# Designing an antibody against a bacterial Lrp/AsnC regulator

How does an antibody grip a surface where charged side chains, exposed backbone and nonpolar groups lie side by side? Covering nonpolar surface is generally favorable, but each polar group taken out of water needs a new partner. This site on a bacterial Lrp/AsnC family transcriptional regulator poses that problem across a loop and its neighboring helices and strands.

Target sequence: MAAKAYCLIKVKPGKAFHVFESLSKLEYVELVEAVTGPYDIIAYLKAPDFSTLGKFILENIHTLDGIAETLTCNVIEFGK

Starting antibody Fv: VH: EVQLVESGGGLVQPGGSLRLSCAASGYTFTDYRIHWVRQAPGKGLEWIGGIKVEYGNTIFSPKFKGRFTISADTSKNTAYLQMNSLRAEDTAVYYCARSDSVTGMDYWGQGTLVTVSS VL: DIQMTQSPSSLSASVGDRVTITCRASSSVVYGGVHWYQQKPGKAPKLLIYSATNLQSGVPSRFSGSRSGTDFTLTISSLQPEDFATYYCQQILTYYTFGQGTKVEIK

Co-folded model of the target and the binder:
Amino acid sequence: MAAKAYCLIKVKPGKAFHVFESLSKLEYVELVEAVTGPYDIIAYLKAPDFSTLGKFILENIHTLDGIAETLTCNVIEFGK
Amino acid sequence: EVQLVESGGGLVQPGGSLRLSCAASGYTFTDYRIHWVRQAPGKGLEWIGGIKVEYGNTIFSPKFKGRFTISADTSKNTAYLQMNSLRAEDTAVYYCARSDSVTGMDYWGQGTLVTVSS
Amino acid sequence: DIQMTQSPSSLSASVGDRVTITCRASSSVVYGGVHWYQQKPGKAPKLLIYSATNLQSGVPSRFSGSRSGTDFTLTISSLQPEDFATYYCQQILTYYTFGQGTKVEIK
Repeated sequence: MAAKAYCLIKVKPGKAFHVFESLSKLEYVELVEAVTGPYDIIAYLKAPDFSTLGKFILENIHTLDGIAETLTCNVIEFGK
Repeated sequence: EVQLVESGGGLVQPGGSLRLSCAASGYTFTDYRIHWVRQAPGKGLEWIGGIKVEYGNTIFSPKFKGRFTISADTSKNTAYLQMNSLRAEDTAVYYCARSDSVTGMDYWGQGTLVTVSS
Repeated sequence: DIQMTQSPSSLSASVGDRVTITCRASSSVVYGGVHWYQQKPGKAPKLLIYSATNLQSGVPSRFSGSRSGTDFTLTISSLQPEDFATYYCQQILTYYTFGQGTKVEIK
């Protein structure tokens, strides 16, 4: 049963493209989009379980140069 | 049973183009990634790139970006490797393999030989 | 980008020996695991160990994997004649980088 989340990301000034490219290389990042609004990037994450996903976020997302803030929203599966 | 079958290999002249196919069966094609991996005679394994079939997005080894493209046709359960501007050093057996985020490349095809020479 | 340095490049051992193959990742942050493959001449690679330590279904229990920091180890506890092959590590966190391979020969 895969763990899924959306990670909402604010970037530091001038860092949006760098963060976007860095995320697109990562195994557990299924999609990444630059967006308008209160956040700059939305990444859809998928990993084997939530423990793995949590470690990935802490060690491979939060450590990226250019990230200012993140908010992780775990996916709720209705009817599955 | 899961099967992957490569096809489209053969002899091609330098500067030429070739499209390889990877026909998948025995599983839900959109649930897995498809990768292309090559092996030159007597050499090790070299990952070329892959496609996340459900979304269609691709990722490439930096070595191959620009000359090779990867696509998939979900109506045919088939992935493709388009190779352009071929050189003698592209001579290799080309494998396709599937993966998911847990088990790695658990099923491989038997490979198709591409020979680039005049 | 993460490079995988595999050692040794080749080895010879006797049936029954304990064999150890090591891969070192170039980055101290390698998560999502390392996979190990066996390849016999003329055949496609076969997955042995996934996520550093997990034995793939159908693989003999003499194969095991371990991790210490950026060092990943494949161990064959008692080498058998059918273990003649080349072994590859692979990291999958950023791109899908294979090690250079280790050829195992049995005397």

All structures and binding changes here are computed, not measured, and reflect how a structure prediction model rates each variant's interface. Numbering is sequential along each chain, and residues without a heavy-chain or light-chain label belong to the target. Each variant is made from the best design so far, called the template.

At the start, heavy-chain Arg33 forms salt bridges with Glu27 and Glu30, and heavy-chain Tyr55 rests against Leu31 and Tyr44. Glu27 also hydrogen-bonds to light-chain Tyr96 and, backbone to backbone, to light-chain Leu93.

## CDR-H2 and CDR-L1 around the acidic loop

Heavy-chain Lys52Arg ranks about level with the starting design, which remains the template. The lysine hydrogen-bonds to the Val29 backbone and lies against Glu30. Arginine adds a bond to the Glu27 backbone and a salt bridge with Glu30, but these extra polar contacts bring no evident advantage.

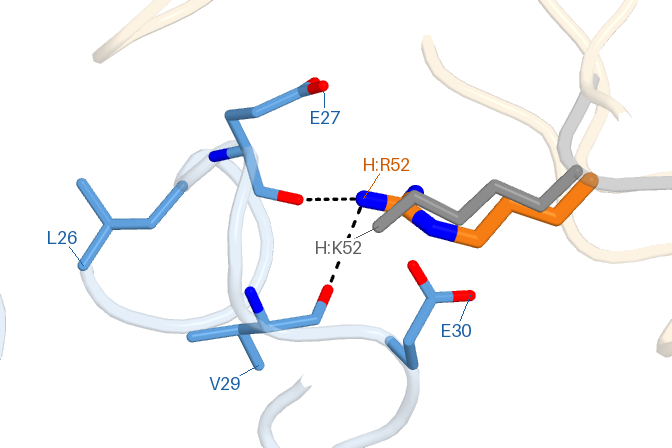
Heavy-chain Lys52Arg beside Leu26, Glu27, Val29 and Glu30, with the old side chain gray, the new one orange and target residues blue. Here and below, any dashes link polar atoms that lie close in one sampled model; the text counts only contacts that most of the models share.

Light-chain Val29Ile/Gly32Ala ranks lower and is dropped. The original residues only graze Glu59 and Tyr28, respectively, and the variant cannot be placed reliably on the target. Added bulk may disturb CDR-L1, though the contacts do not establish a cause.

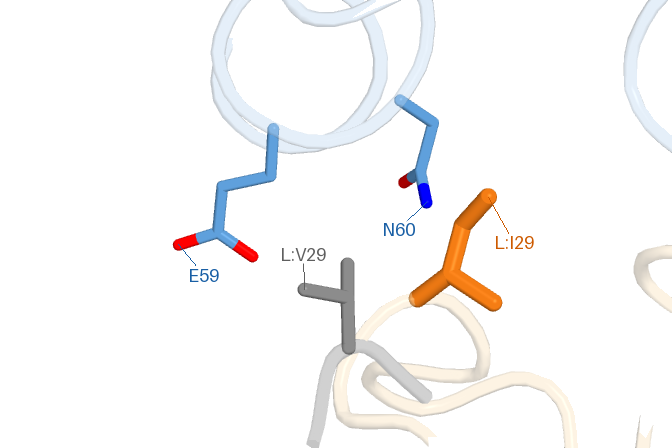
Light-chain Val29Ile near Glu59 and Asn60.

With heavy-chain Asn57Arg, predicted affinity is essentially unchanged, and the template stays. A hydrogen bond to the Glu30 backbone gives way to one with the Val32 backbone and a salt bridge with Glu33. Heavy-chain Tyr55 meanwhile loses contact with Tyr44, so gains and losses may cancel.

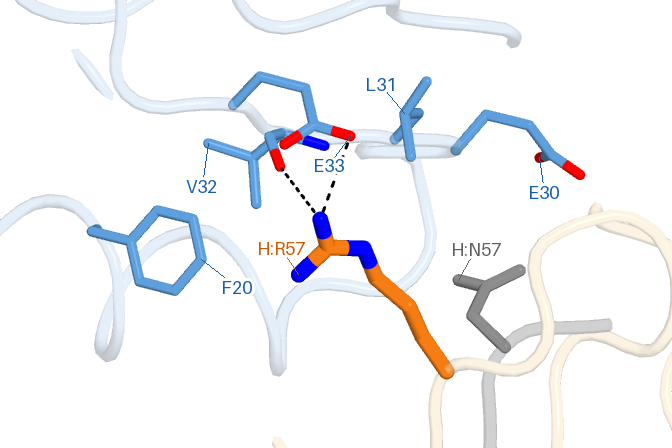
Heavy-chain Asn57Arg with Phe20, Glu30, Leu31, Val32 and Glu33.

Heavy-chain Asn57Arg together with light-chain Gly33Leu ranks higher and becomes the template. The arginine again reaches Val32 and Glu33, while leucine settles against Glu27 and Tyr28, where glycine made no lasting contact. Heavy-chain Lys65 also gains a salt bridge with Glu21. Since the arginine alone changes little, the leucine appears to make the difference, perhaps by covering the Tyr28 ring, although it may need the arginine as a partner.

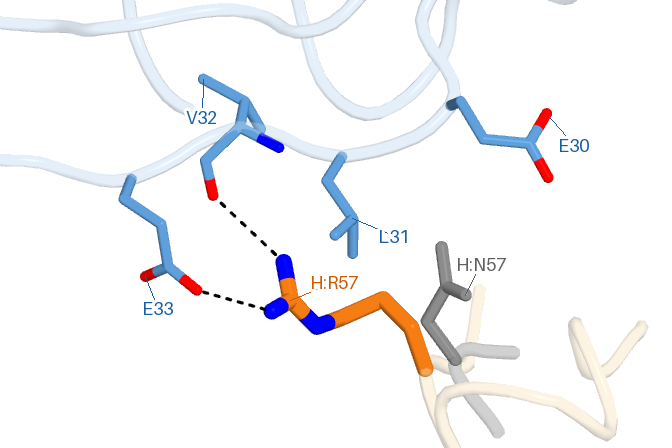
Heavy-chain Asn57Arg alongside Glu30, Leu31, Val32 and Glu33.

## The center of the site and its flanks

The calculation favors heavy-chain Lys52Arg/Ser101Val with light-chain Ile92Val/Tyr95Leu, and all four substitutions are carried forward. Heavy-chain Arg52 bonds to the backbone of Leu26, Glu27 and Val29, where lysine reached Val29 and Glu30. Heavy-chain Val101 keeps serine's contact with Tyr28 and trades Glu27 for Lys46 and Ala47. The light-chain replacements retain their partners, Glu27 and Lys25. Better nonpolar packing by CDR-H3 is plausible, but no single substitution can claim the gain.

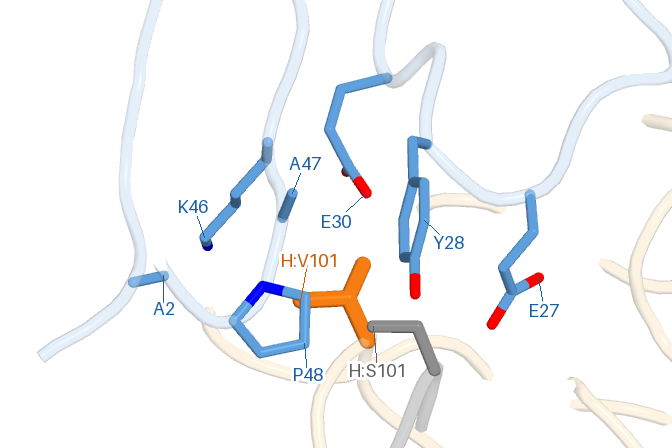
Heavy-chain Ser101Val among Glu27, Tyr28, Lys46, Ala47 and Pro48.

Heavy-chain Arg33Val/Tyr55Leu with light-chain Leu93Ser/Leu95Tyr is far inferior by the score and is discarded. No dependable pose emerges. Valine cannot reproduce the salt bridges from heavy-chain Arg33 to Glu27 and Glu30, and the aromatic ring against Leu31 and Tyr44 is also gone. Either loss could matter, as could the light-chain changes.

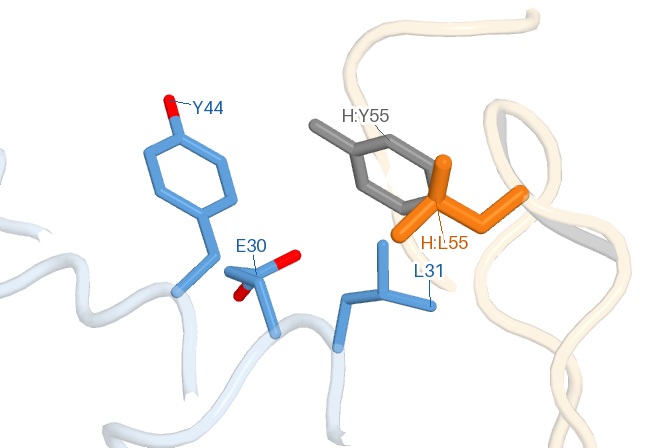
Heavy-chain Tyr55Leu, overlaid on the template's pose, near Glu30, Leu31 and Tyr44.

For heavy-chain Arg33Asn with light-chain Val30Phe/Tyr31Ile/Val92Pro, predicted affinity is much lower, so the template stands. The pose shifts, and light-chain Phe30 meets Thr52, Lys55, Phe56 and Glu59, while light-chain Ile31 loses the tyrosine's contacts in that region. The asparagine and proline scarcely reach Glu27. New packing at the edge apparently cannot offset these losses, which include the central salt bridges.

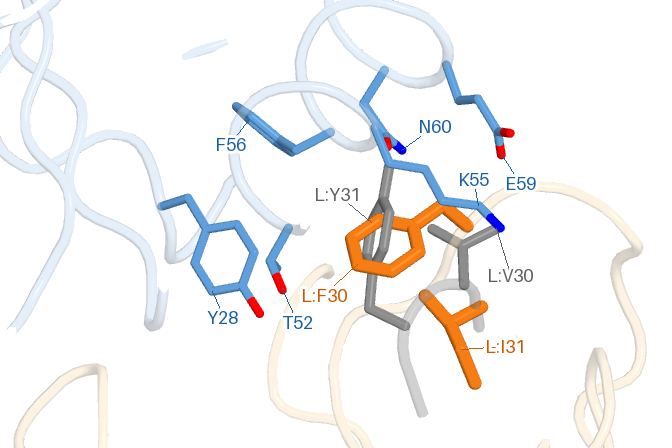
Light-chain Val30Phe/Tyr31Ile with Tyr28, Thr52, Lys55, Phe56, Glu59 and Asn60.

## The tip of CDR-H3

Heavy-chain Val102Phe ranks higher and joins the template. Valine touches Pro48, whereas the larger ring spans both Pro48 and Ala2, small nonpolar side chains that suit an aromatic face. Elsewhere, heavy-chain Arg52 gains a salt bridge with Glu30, light-chain Leu93 regains Phe56, and light-chain Tyr31 loses its bonds to the Lys55 and Phe56 backbone. The gain belongs to this substitution, probably through broader packing and perhaps through those adjustments.

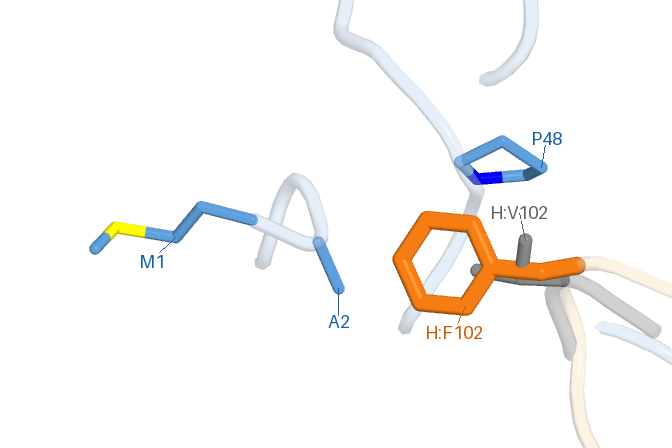
Heavy-chain Val102Phe beside Met1, Ala2 and Pro48.

## CDR-L3 and the neighboring heavy-chain loops

Light-chain Thr94Val/Tyr96Phe is strongly disfavored by the calculation and is not kept. Both substitutions remove a hydroxyl. Valine, like threonine, only brushes Lys25 and Leu26, while phenylalanine gives up the hydrogen bond to Glu27. The salt bridge from heavy-chain Arg52 to Glu30 also disappears. This variant cannot show which change is responsible.

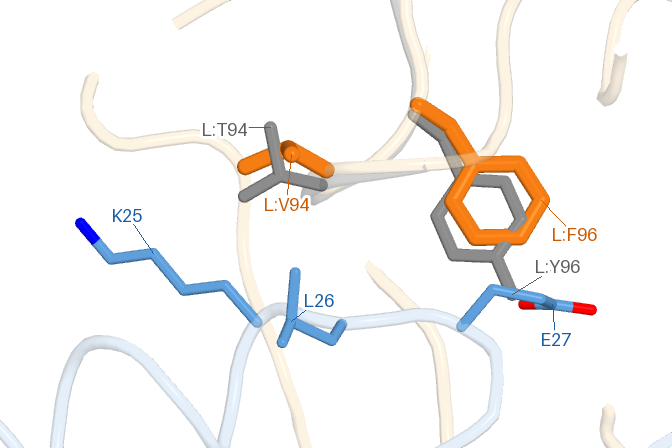
Light-chain Thr94Val/Tyr96Phe near Lys25, Leu26 and Glu27.

Heavy-chain Arg52Lys/Tyr55Lys with light-chain Leu93Phe/Tyr96Phe ranks far lower, leaving the template in place. Heavy-chain Lys55 still touches Leu31 and Tyr44, and light-chain Phe93 keeps its backbone bond. However, Glu27 loses hydrogen bonds from heavy-chain position 52 and light-chain position 96. Glu30 loses a salt bridge and now lies near heavy-chain Glu54, a like charge. Poorer pairing of the target's acidic residues is a reasonable inference.

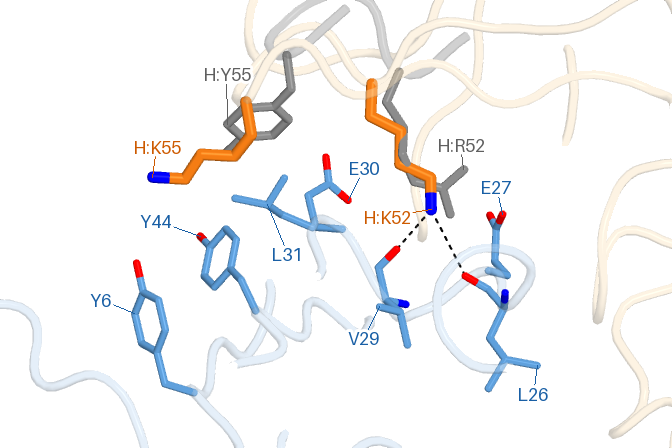
Heavy-chain Arg52Lys/Tyr55Lys with Leu26, Glu27, Val29, Glu30, Leu31 and Tyr44.

Combining heavy-chain Ser99Leu with light-chain Leu95Pro gives much lower predicted affinity, and the pair is set aside. Its binding geometry is uncertain. In the template, light-chain Leu95 pairs with the Lys25 backbone, an arrangement that proline, rigid and lacking an amide hydrogen, could disrupt. Heavy-chain Ser99 has no consistent target contact, so any harm there may be indirect.

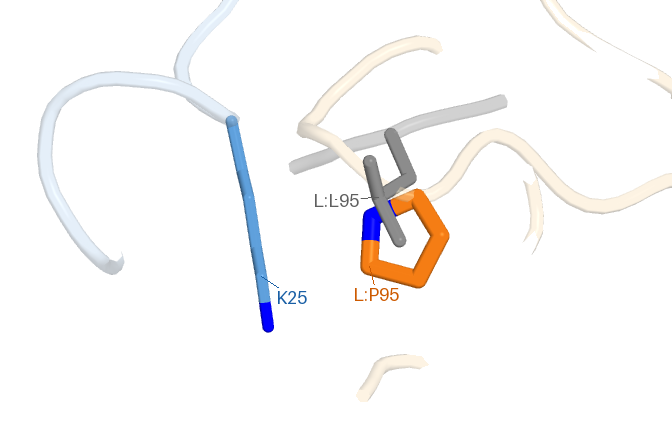
Light-chain Leu95Pro, superimposed on the template's pose, beside Lys25.

Heavy-chain Tyr55Trp/Val101Leu with light-chain Val30Ile/Tyr96Val roughly ties with the template and does not replace it. Tryptophan keeps Leu31 and Tyr44 and adds a hydrogen bond to Glu30, while leucine holds Tyr28, Lys46 and Ala47 but not Pro48. Neither new light-chain residue engages the target steadily. The bond from light-chain Tyr96 to Glu27 thus seems dispensable here, so its loss alone may not explain the variants carrying phenylalanine there.

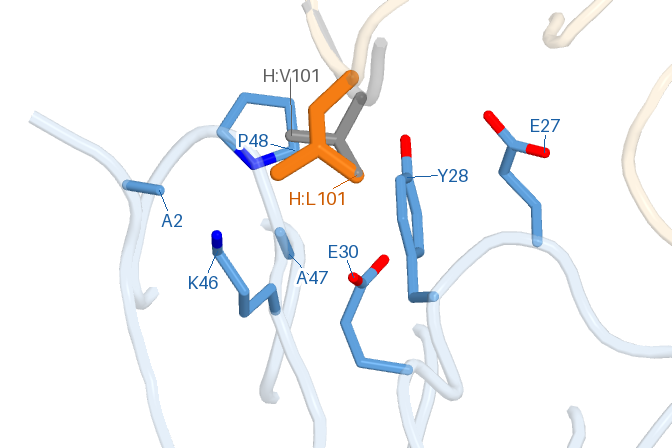
Heavy-chain Val101Leu among Tyr28, Lys46, Ala47 and Pro48.

The calculation heavily disfavors heavy-chain Arg57Ser/Asp100Asn with light-chain Leu93Ala/Leu95Phe, and none is retained. Without a trustworthy pose, only the template offers clues. There, heavy-chain Arg57 now bonds to the backbone of Ser24, Val29 and Glu30, and light-chain Leu93 lies against Phe56 and Asn60. Serine and alanine are probably too short for these roles, though the other substitutions may contribute.

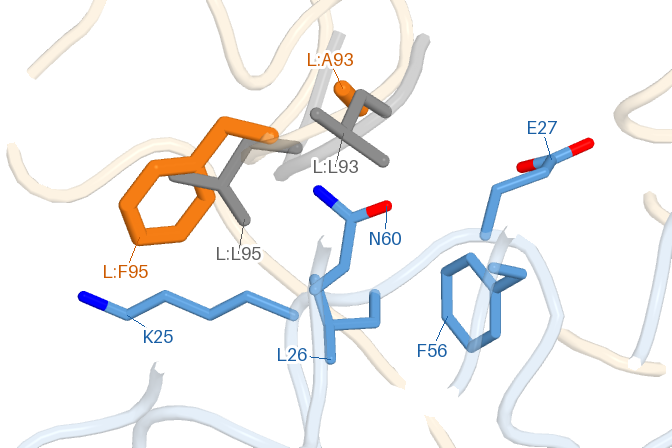
Light-chain Leu93Ala/Leu95Phe, placed on the template's pose, with Lys25, Leu26, Glu27, Phe56 and Asn60.

## The strand and helix edges

Heavy-chain Tyr55Arg/Arg57Lys with light-chain Leu33Pro/Val92Asn ranks far below the template and is rejected. Heavy-chain Arg55 keeps Leu31 but loses Tyr44, and proline retains only a glancing contact with Tyr28. Heavy-chain Lys57 finds no stable partner, suggesting that charge alone cannot replace arginine's branched array of hydrogen-bond donors. A new bond from light-chain Asn92 to Glu27 does not rescue the combination.

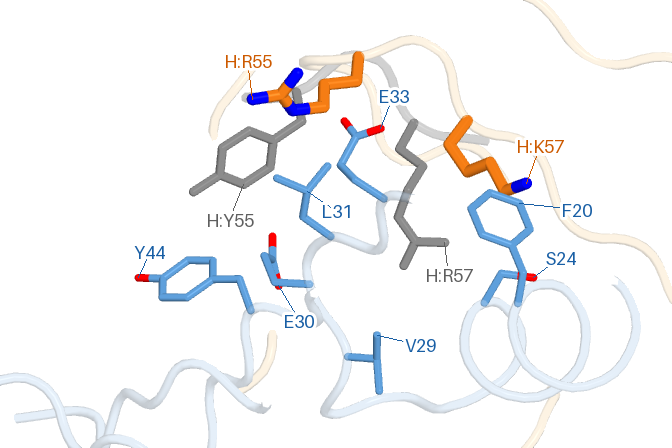
Heavy-chain Tyr55Arg/Arg57Lys near Ser24, Val29, Glu30, Leu31 and Tyr44.

Light-chain Tyr31Ile leaves predicted affinity about the same and is not adopted. In this template, tyrosine merely skims Lys55, whereas isoleucine contacts Tyr28, Lys55 and Phe56. The contacts do not explain why this extra packing earns nothing.

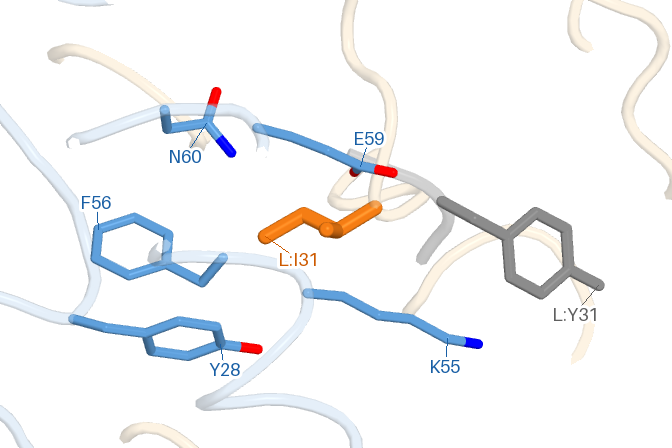
Light-chain Tyr31Ile with Tyr28, Lys55, Phe56, Glu59 and Asn60.

## The whole interface

The best design ranks far above the start and has a confidently predicted interface. It carries heavy-chain Lys52Arg/Asn57Arg/Ser101Val/Val102Phe and light-chain Gly33Leu/Ile92Val/Tyr95Leu.

Final sequence: VH: EVQLVESGGGLVQPGGSLRLSCAASGYTFTDYRIHWVRQAPGKGLEWIGGIRVEYGRTIFSPKFKGRFTISADTSKNTAYLQMNSLRAEDTAVYYCARSDVFTGMDYWGQGTLVTVSS VL: DIQMTQSPSSLSASVGDRVTITCRASSSVVYGLVHWYQQKPGKAPKLLIYSATNLQSGVPSRFSGSRSGTDFTLTISSLQPEDFATYYCQQVLTLYTFGQGTKVEIK

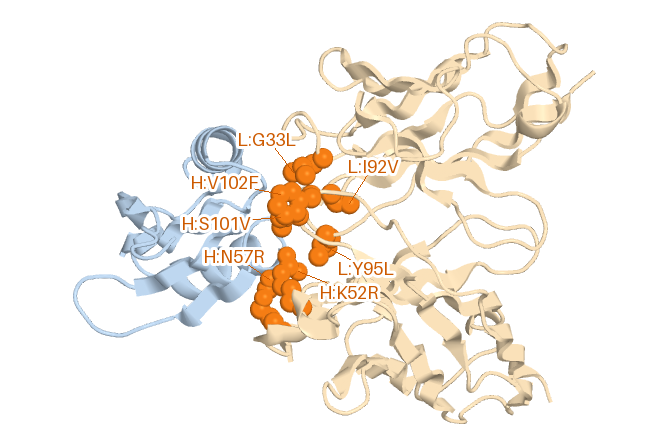
The final complex, with the target pale blue, the antibody pale orange and side chains that differ from the start as orange spheres.

The predictions favor a polar center bordered by nonpolar packing. Arginines at heavy-chain positions 33, 52 and 57 serve Glu27, Glu30 and the nearby backbone, although introducing either of the latter two alone changes little. The clearest gains come from larger hydrophobic side chains: heavy-chain Phe102 over Ala2 and Pro48, and light-chain Leu33 against Glu27 and Tyr28. Well-ranked designs also have an aromatic residue at heavy-chain position 55, an aliphatic one at heavy-chain position 101, and leucines at light-chain positions 93 and 95, whose backbones pair with the target's.

The calculation disfavors combinations that remove those arginines, shorten light-chain Leu93, put phenylalanine at light-chain position 96, or introduce proline into the contacting light-chain loops. These warnings all come from grouped substitutions, so they mark risks without fixing the cost of any one change.